User: The target is DUF86 domain-containing protein, from Bacteria, and the binder is a nanobody. Both chains are numbered sequentially.
Target: MSEERILLDYLNDIFESITDIREFISGISREDFFRDKKTIKAVVKSLEVIGEAAGKIPHDVREIYSEIPWQDTIAMRNRLTHEYFGVDLDIIWQTIEEDLPPLEKTVKRMIEEKA
Starting binder, the first template: QVQLQESGGGLVQPGGSLRLSCTASESIFRLYEMGWYRQISGKERELVARIIIRDGRTDYSDSVKGRFTITRDNTKNTVYLQMNSLKRGDTAVYYCNAARVGFLLVRDIWGQGTQVTVSS

This is the structural model for those sequences.
């Protein structure tokens, strides 16, 4: 498996996980999200995938696409694996609304440029 | 990085009022919360009031409830602390705080502080 195909697999994991999160919360309010344990678990899992896949992106690629805050993105997985309610649901909601859209835009461009 | 500019401190008699302002150097919509902490001489910095930027929910320490009000003006990237019925025990350095949240990480940003002195 080429290094380029392996890179594209991780980029697609990130992109698809962001898309999944958007679909999971489509049409629901922040308050609806807080009461929906199933959706919360799905979102948390998708955020873990984003962090793990980001950690597998080669350092030289990260340097080229430095508008992504790679260390912060990677660190999400560690925060989530310490549990559930160790992470404020307000902060998860903020991350979905503010951090994922710019990440998705850059990752989509990365996929297009490497494809 | 966001910078915070504070103003509005000073000397006031017991029972008086002051209004503190804190202006962020960029849009506050990217901040999770803003607020005020104070440091009474010889004590640790403590929460006074905070506001969640996106929805306006507020939180106050028990010692200031009913006397202090925090508000925001998103068009000016500013939060205000209206301090009424001031007491000598309110004398402190008041620090504006903002919290930026990114990828589940909370980062605090602090103002330089402004002195509030309640004395007759």
């Amino acid at each position: 498996m080429s290094e380029e195909r392996i890179l594209l697999d991780y980029l697609n994991d990130i992109f698809e996980s962001i898309t999944d999160i958007r679909e999971f919360i489509s049409g629901i309010s922040r308050e609806d999200f807080f009461r929906d344990k199933k959706t919360i678990k799905a979102v948390v899992k998708s955020l873990e995938v984003i962090g793990e896949a980001a950690g597998k992106i080669p350092h030289d690629v990260r340097e080229i696409y430095s508008e992504i805050p790679w260390q912060d993105t990677i660190a999400m997985r560690n925060r989530l694996t310490h549990e559930y309610f160790g992470v404020d649901l307000d902060i998860i909601w903020q991350t979905i609304e503010e951090d994922l859209p710019p990440l998705e835009k850059t990752v989509k461009r990365m996929i297009e440029e490497k494809a | 990085q966001v910078q915070l500019q504070e103003s509005g401190g000073g000397l006031v008699q017991p029972g008086g009022s002051l209004r503190l302002s804190c202006t962020a150097s960029e849009s506050i919509f990217r901040l999770y919360e803003m607020g005020w902490y104070r440091q009474i001489s010889g004590k640790e910095r403590e929460l006074v009031a905070r506001i969640i930027i996106r929805d306006g929910r507020t939180d106050y320490s028990d010692s200031v409830k009913g006397r202090f009000t925090i508000t925001r003006d998103n068009t000016k990237n500013t939060v205000y602390l209206q301090m009424n019925s001031l007491k000598r025990g309110d004398t402190a350095v008041y620090y504006c705080n903002a919290a930026r949240v990114g990828f589940l990480l909370v980062r605090d940003i602090w103002g330089q502080g402004t002195q509030v002195t309640v004395s007759s």
Every structure and binding outcome discussed here comes from computation, not from an experiment. The first candidate carries three swaps: arginine 30 to leucine, arginine 54 to threonine and phenylalanine 103 to leucine. Is it a stronger binder than the template, or a weaker one?

Model: A much weaker one, by prediction. In the template, Phe103 in CDR3 nestles among the target's Pro69, Asp72, Thr73, Met76, Asp99 and Leu103, and its backbone hydrogen-bonds to Asp99. Arg54 in CDR2 forms salt bridges with the target's Glu97 and Glu98, while Arg30 in CDR1 only grazes Gln94 and Asp99. The model finds no dependable placement for the variant. Losing both an aromatic ring and a charge partner probably hurts, but the three swaps can't be separated.

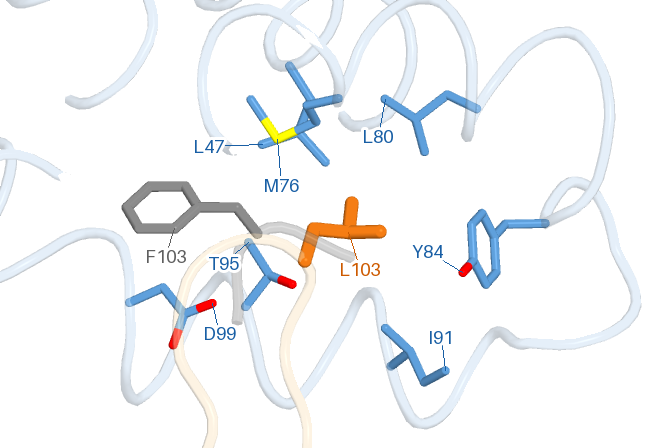
Phenylalanine 103 (gray) to leucine (orange), with target residues including Met76, Leu80, Ile91 and Asp99 in blue. The close-ups each come from a single predicted structure, whose polar contacts are dashed; a bond that most other predictions lack is treated as absent in the text.

User: Say we engineer leucine 104 to histidine into the template, and nothing else. Gain, loss, or no real change in binding?

Model: A large predicted loss. Leu104, in CDR3, sits against the target's Met76, Leu80, Ile91, Ile92 and Thr95, and its backbone hydrogen-bonds to Thr95. With histidine there, the predicted complex is no longer reliable enough to read new contacts. The likely reason is polarity: histidine is a poorer match for a mostly greasy pocket. As the only swap, it carries the whole result.

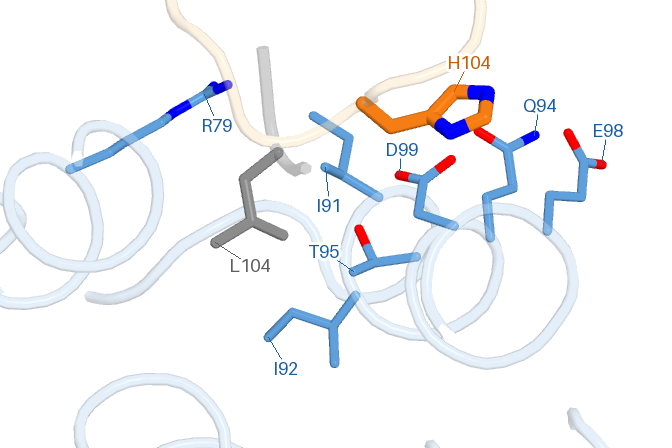
Leucine 104 to histidine, near the target's Ile91, Ile92 and Thr95.

User: What's the verdict on phenylalanine 29 to alanine, aspartate 55 to arginine and leucine 104 to lysine, all together?

Model: Unfavourable, with much weaker predicted binding. Phe29 in CDR1 and Asp55 in CDR2 have no steady contact with the target in the template, whereas Leu104 fills the greasy pocket just described. No trustworthy pose emerges for the variant. Lysine's charge at 104 is a plausible cause, since it would sit among hydrophobic side chains, though the other two swaps may contribute.

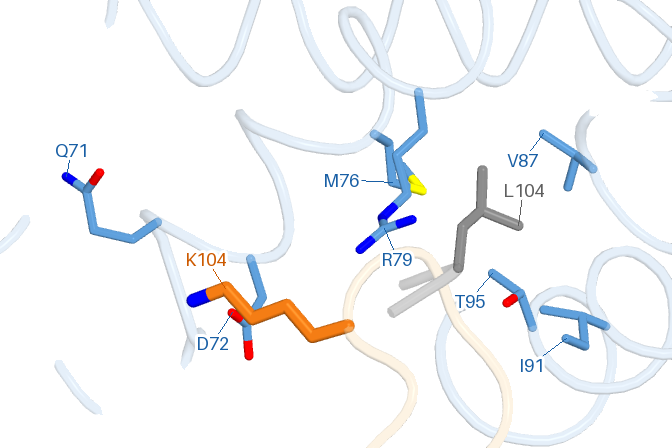
Leucine 104 to lysine, laid onto the earlier design's pose, near the target's Met76, Arg79, Ile91 and Thr95.

User: If arginine 30 to threonine, glycine 102 to asparagine, phenylalanine 103 to tyrosine and leucine 105 to alanine were adopted, would they be worth keeping for binding?

Model: No, binding is predicted to decline with them. In the template, Leu105 rests on the target's Asp72 and Arg79, and Phe103 has its broad set of contacts; Arg30 and Gly102 touch the target only lightly. The variant's own contacts can't be read with any confidence. Alanine's smaller side chain may give up contact at 105, but four swaps together leave the blame open.

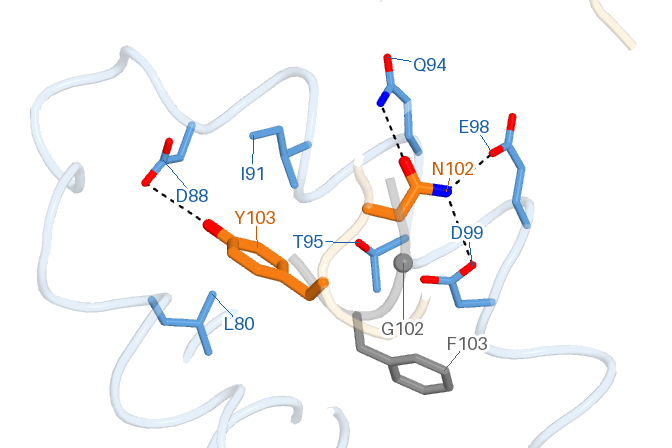
Phenylalanine 103 to tyrosine and glycine 102 to asparagine, with target residues including Leu80, Ile91, Thr95 and Asp99.

User: Next come tyrosine 32 to phenylalanine, arginine 54 to serine, leucine 105 to aspartate and valine 106 to leucine. Is this candidate an improvement over the template?

Model: No, it's predicted to be a large step backward. Tyr32 in CDR1 lies against the target's Ile91, Arg54 pairs with Glu97 and Glu98, Leu105 covers Asp72 and Arg79, and Val106 brushes Ile91. The prediction doesn't settle on a binding mode for the variant. Serine carries no charge to offer the two glutamates, which may be part of the problem, but the set doesn't isolate it.

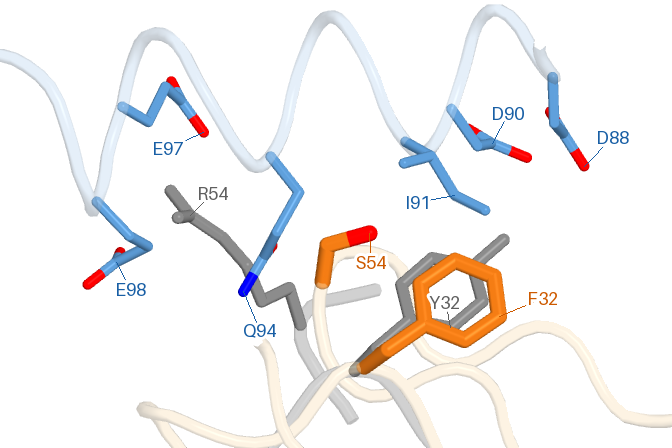
Tyrosine 32 to phenylalanine and arginine 54 to serine, laid onto the earlier design's pose, near the target's Ile91, Glu97 and Glu98.

User: Which better describes the candidate with arginine 30 to tyrosine, leucine 31 to phenylalanine, arginine 57 to lysine and phenylalanine 103 to isoleucine: stronger than the template, or weaker?

Model: Much weaker, according to the model. Arg57 in CDR2 makes a salt bridge with the target's Asp90, despite lying near the target's like-charged Arg30. Phe103 has its wide hydrophobic footing, while the binder's Arg30 and Leu31 hardly engage. The variant's pose is too uncertain to interpret. Isoleucine lacks an aromatic ring, so lost packing at 103 is a reasonable suspect, not a proven one.

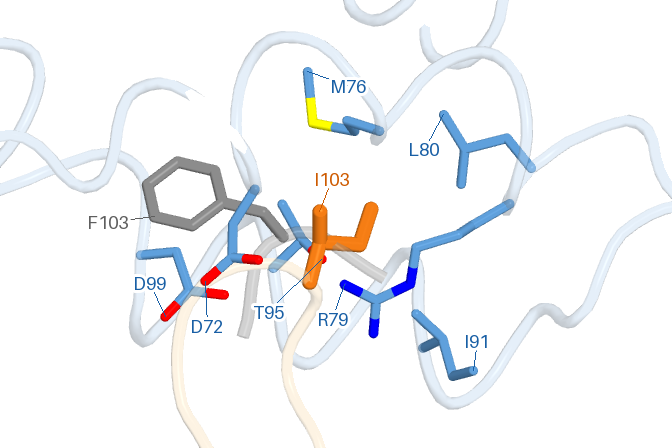
Phenylalanine 103 to isoleucine, near the target's Asp72, Met76, Leu80 and Asp99.

User: Say we engineer in phenylalanine 29 to valine, tyrosine 32 to leucine, aspartate 55 to asparagine and leucine 104 to glutamine. Gain, loss, or no real change?

Model: Loss, and a large one in the predictions. Leu104 has its greasy pocket and Tyr32 its contact with the target's Ile91; Phe29 and Asp55 again have no steady contact to lose. No believable arrangement of the variant is available for comparison. Glutamine's polar side chain probably suits the pocket at 104 badly, though the swap at 32 could matter too.

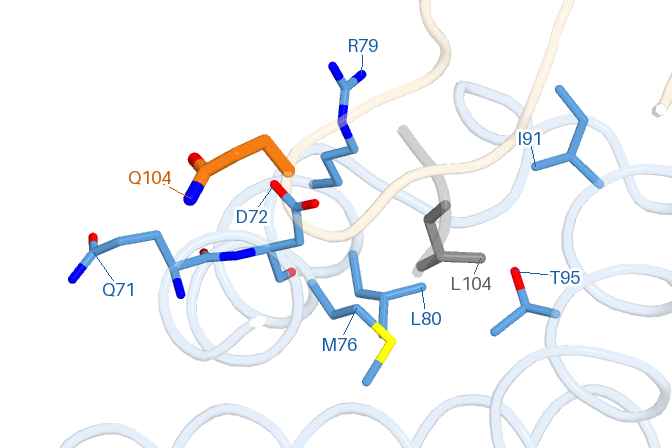
Leucine 104 to glutamine, laid onto the earlier design's pose, near the target's Met76, Leu80, Ile91 and Thr95.

User: What's the verdict on tyrosine 32 to phenylalanine, glycine 102 to valine and leucine 105 to aspartate?

Model: Favourable: predicted binding improves, and all three swaps enter the template. Phe32 now packs on the target's Asp90, Ile91 and Gln94, where Tyr32 reached only Ile91. Val102 rests on Asp72, which Gly102 did not. Asp105 forms a salt bridge with Arg79, though it also sits near like-charged Asp72. Added hydrophobic contact and the new charge pair may both help; their shares are unknown.

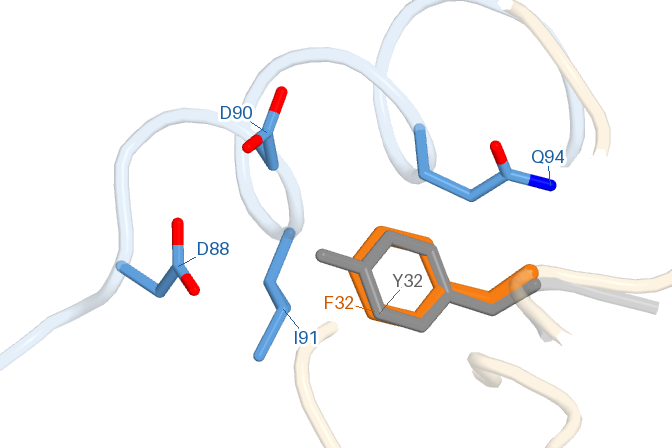
Tyrosine 32 to phenylalanine, near the target's Asp88, Asp90, Ile91 and Gln94.

User: On that new template, if phenylalanine 32 to arginine, alanine 99 to valine and aspartate 105 to leucine were adopted, would they be worth keeping?

Model: No, binding is predicted to decline with them. Arg32 gains a salt bridge with the target's Asp90 but gives up the packing on Ile91 and Gln94. Leu105 returns to resting on Asp72 and Arg79, without the salt bridge. Residue 99 has no steady contact either way. Meanwhile, the binder's Arg54 leaves Glu97 and Glu98 for Asp90. Two arginines converging on one aspartate may be a poor trade for two glutamates left unpaired.

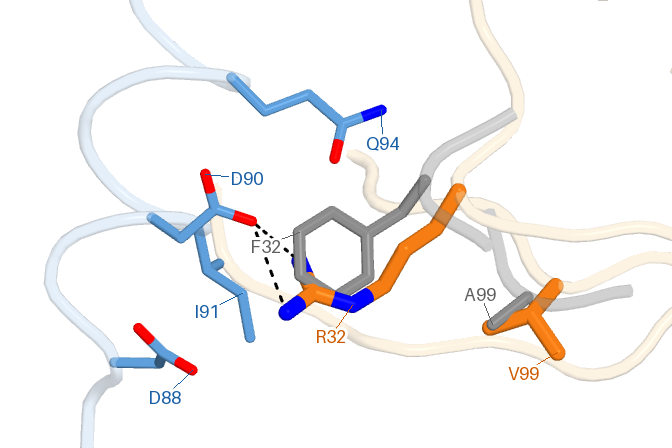
Phenylalanine 32 to arginine and alanine 99 to valine, near the target's Asp88, Asp90, Ile91 and Gln94.

User: Is arginine 30 to lysine, on its own, an improvement over the template?

Model: No, it's predicted to be on par, so the template stays as it is. Both side chains touch the target's Gln94 and Glu98 only lightly. Lysine keeps the positive charge, which probably explains why so little changes.

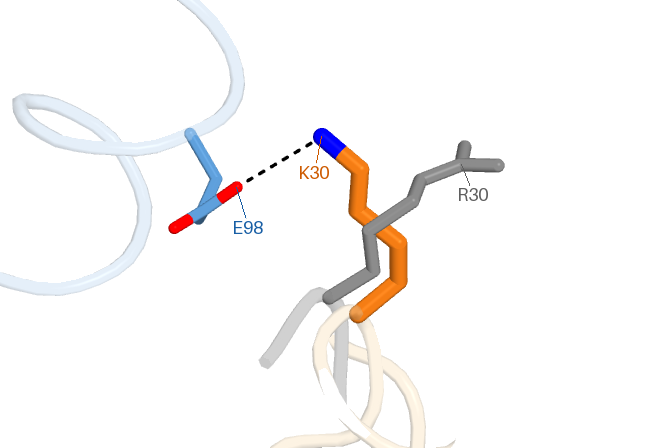
Arginine 30 to lysine, near the target's Glu98.

User: Which better describes the candidate with the single swap isoleucine 52 to lysine: a stronger binder than the template, or a weaker one?

Model: A stronger one, by prediction, and Lys52 joins the template. Ile52 in CDR2 had no steady contact; Lys52 packs on the target's Asp90. The binder's Arg30 also engages more fully, with its backbone hydrogen-bonded to Gln94 and its side chain to the backbone of Glu98. Arg54 loses its packing on Glu97 but keeps its salt bridges. A positive charge beside an acidic patch is the likely benefit.

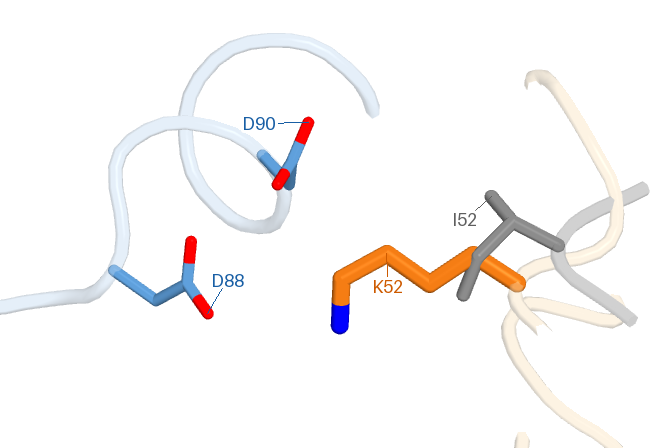
Isoleucine 52 to lysine, near the target's Asp88 and Asp90.

User: Say we engineer in arginine 30 to lysine, phenylalanine 32 to tyrosine, phenylalanine 103 to tyrosine and aspartate 105 to glutamate. Gain, loss, or no real change?

Model: A predicted loss. Tyr32 drops its contact with the target's Gln94, and Tyr103 no longer packs on Leu103, although its side chain gains a hydrogen bond to the backbone of Asp99. Lys30 now pairs with Glu98 instead of Asp99, and Glu105 keeps the salt bridge to Arg79. Lys52 loses its packing on Asp90. The added polar hydroxyls may suit these spots less well, but the combination doesn't prove it.

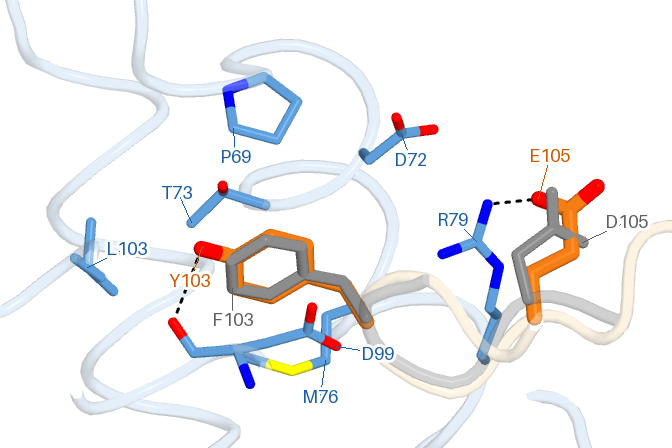
Phenylalanine 103 to tyrosine and aspartate 105 to glutamate, near the target's Asp72, Met76, Arg79, Asp99 and Leu103.

User: What's the verdict on phenylalanine 103 to glycine alone?

Model: Unfavourable, with far weaker predicted binding. Phe103 packs on the target's Pro69, Asp72, Thr73, Met76, Asp99 and Leu103, and its backbone hydrogen-bonds to Arg79 and Asp99. Glycine has no side chain to fill that space, the probable reason the model loses a credible pose. Here nothing else changed, so position 103 accounts for the drop.

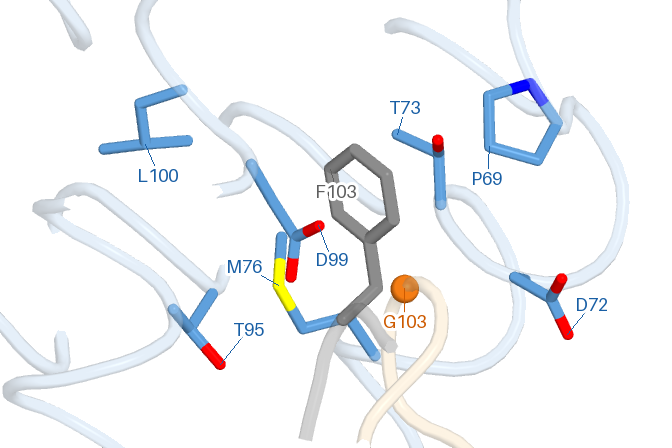
Phenylalanine 103 to glycine, laid onto the earlier design's pose, near the target's Pro69, Asp72, Met76 and Asp99.

User: If arginine 30 to histidine, phenylalanine 32 to tryptophan, arginine 54 to leucine and arginine 57 to leucine were adopted, would they be worth keeping?

Model: No, predicted binding weakens with them. Leu54 and Leu57 make no steady contact, so the salt bridges to the target's Glu97, Glu98 and Asp90 from those positions vanish. Lys52 picks up a salt bridge with Asp90, His30 hydrogen-bonds to Glu98, and Trp32 keeps Ile91 and Gln94 but not Asp90. Removing two positive charges that face acids is the likeliest cost, though the set is mixed.

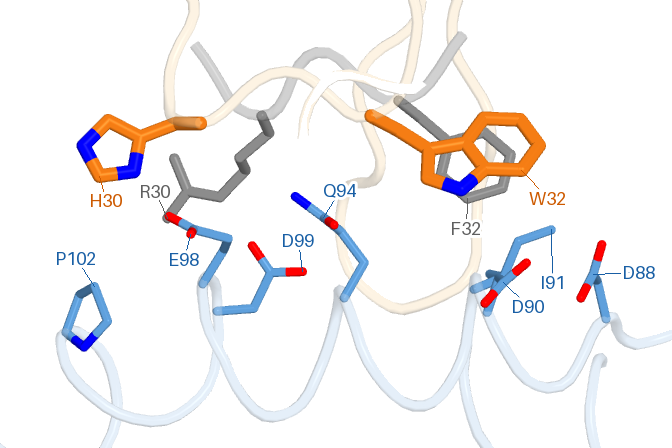
Phenylalanine 32 to tryptophan and arginine 30 to histidine, near the target's Asp90, Ile91, Gln94 and Glu98.

User: Now arginine 30 to lysine, glutamate 33 to leucine, arginine 54 to serine and valine 106 to leucine. Is this candidate an improvement over the template?

Model: No, it's a step backward in the predictions. Ser54 replaces the salt bridges to Glu97 and Glu98 with hydrogen bonds to the target's Arg30 and Asp90. Arg57 loses its salt bridge with Asp90, while Lys52 gains ones with Asp88 and Asp90. Lys30 keeps only its backbone hydrogen bond to Gln94, Leu106 still packs on Ile91, and residue 33 has no steady contact before or after. Losing the charge at 54 probably matters, but it isn't isolated.

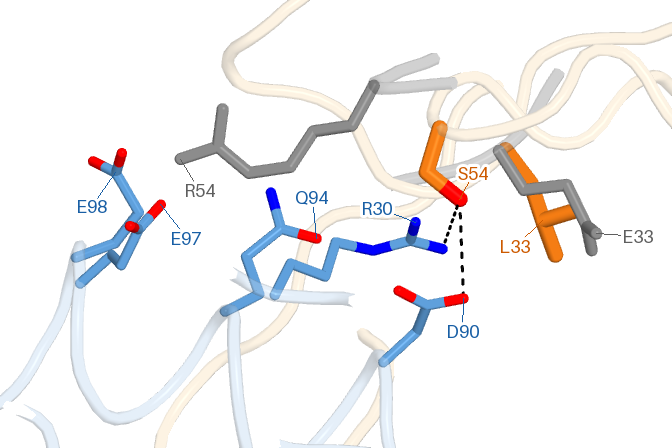
Arginine 54 to serine and glutamate 33 to leucine, near the target's Arg30, Asp90, Glu97 and Glu98.

User: Which better describes the candidate with phenylalanine 29 to asparagine, arginine 30 to lysine, arginine 100 to lysine and aspartate 105 to glutamate: stronger than the template, or weaker?

Model: Stronger, as modelled, and all four swaps are carried forward. The contacts don't clearly explain why. Residues 29 and 100 have no steady contact before or after. Lys30 keeps its backbone hydrogen bond to the target's Gln94 and its packing on Glu98, but loses the salt bridge with Asp99. Glu105, still acidic, retains the salt bridge with Arg79, and Arg54 regains packing on Glu97.

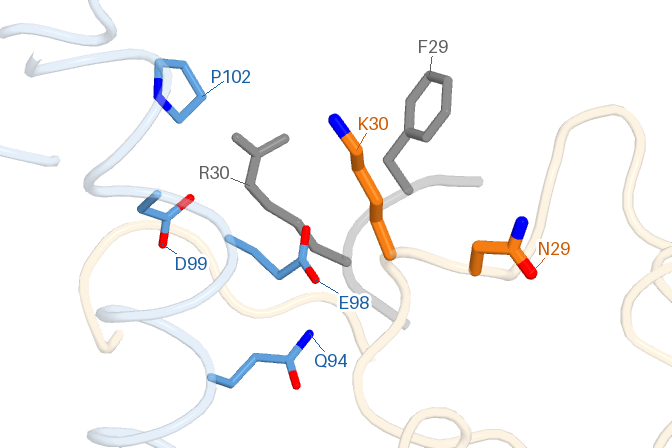
Arginine 30 to lysine and phenylalanine 29 to asparagine, near the target's Gln94, Glu98 and Asp99.

User: Say we engineer leucine 31 to glutamine, phenylalanine 103 to asparagine and leucine 104 to methionine into this template. Gain, loss, or no real change?

Model: A large predicted loss. Phe103 and Leu104 hold the two main hydrophobic footings, while Leu31 barely meets the target's Gln94. The variant has no pose worth reading. Asparagine is small and polar where an aromatic ring had packed, so 103 is the likelier culprit; methionine's part is unresolved.

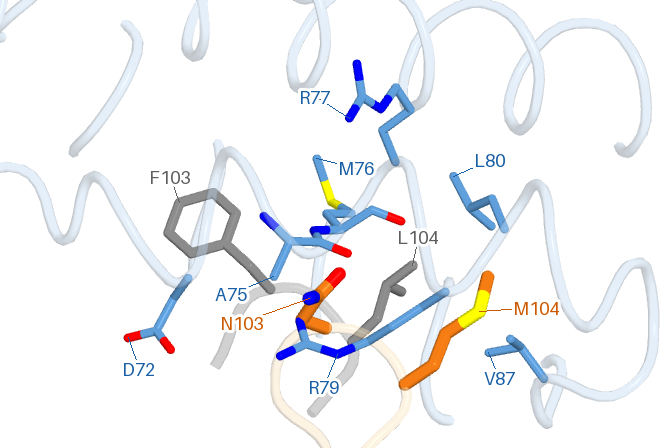
Leucine 104 to methionine and phenylalanine 103 to asparagine, laid onto the earlier design's pose, near the target's Asp72, Met76, Arg79 and Leu80.

User: Which design leads at the end, and how does it compare with the start?

Model: The template that went into that last comparison, predicted to bind far better than the starting design. It carries Asn29, Lys30, Phe32, Lys52, Lys100, Val102 and Glu105.
Final binder: QVQLQESGGGLVQPGGSLRLSCTASESINKLFEMGWYRQISGKERELVARIKIRDGRTDYSDSVKGRFTITRDNTKNTVYLQMNSLKRGDTAVYYCNAAKVVFLEVRDIWGQGTQVTVSS

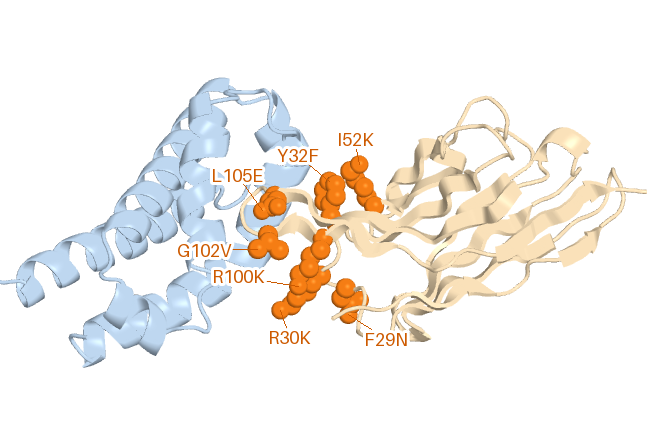
The whole final complex, with the target in pale blue, the binder in pale orange and the side chains that differ from the start as orange spheres.

User: So what does this target want from a binder?

Model: The predictions favor a greasy CDR3 core flanked by well-placed charges. Position 103 wants phenylalanine: glycine alone is predicted to be ruinous, and every set that replaced it fared worse. Position 104 wants leucine against the target's Met76, Leu80, Ile91 and Ile92. Histidine alone fails badly there, and sets with lysine, glutamine or methionine do too.

Around that core, the target's acids favor positive side chains. Lysine at 52, near Asp90, is a predicted gain on its own. Arginines at 54 and 57 face Glu97, Glu98 and Asp90, and sets that removed arginine 54 all did worse, though never as a lone swap. At 30, arginine and lysine look interchangeable when tested alone.

Two preferences are less certain. Phenylalanine at 32 arrived in a winning set, and later sets that replaced it lost, but it also appeared in an early losing set. An acid at 105 can pair with Arg79, and both aspartate and glutamate occur in winning and losing sets. Valine at 102 came in with a winning group, so its own worth is unknown.

What to avoid, on these predictions, is shrinking residue 103, putting polar or charged groups at 104, or stripping the positive charges that face the acidic patch.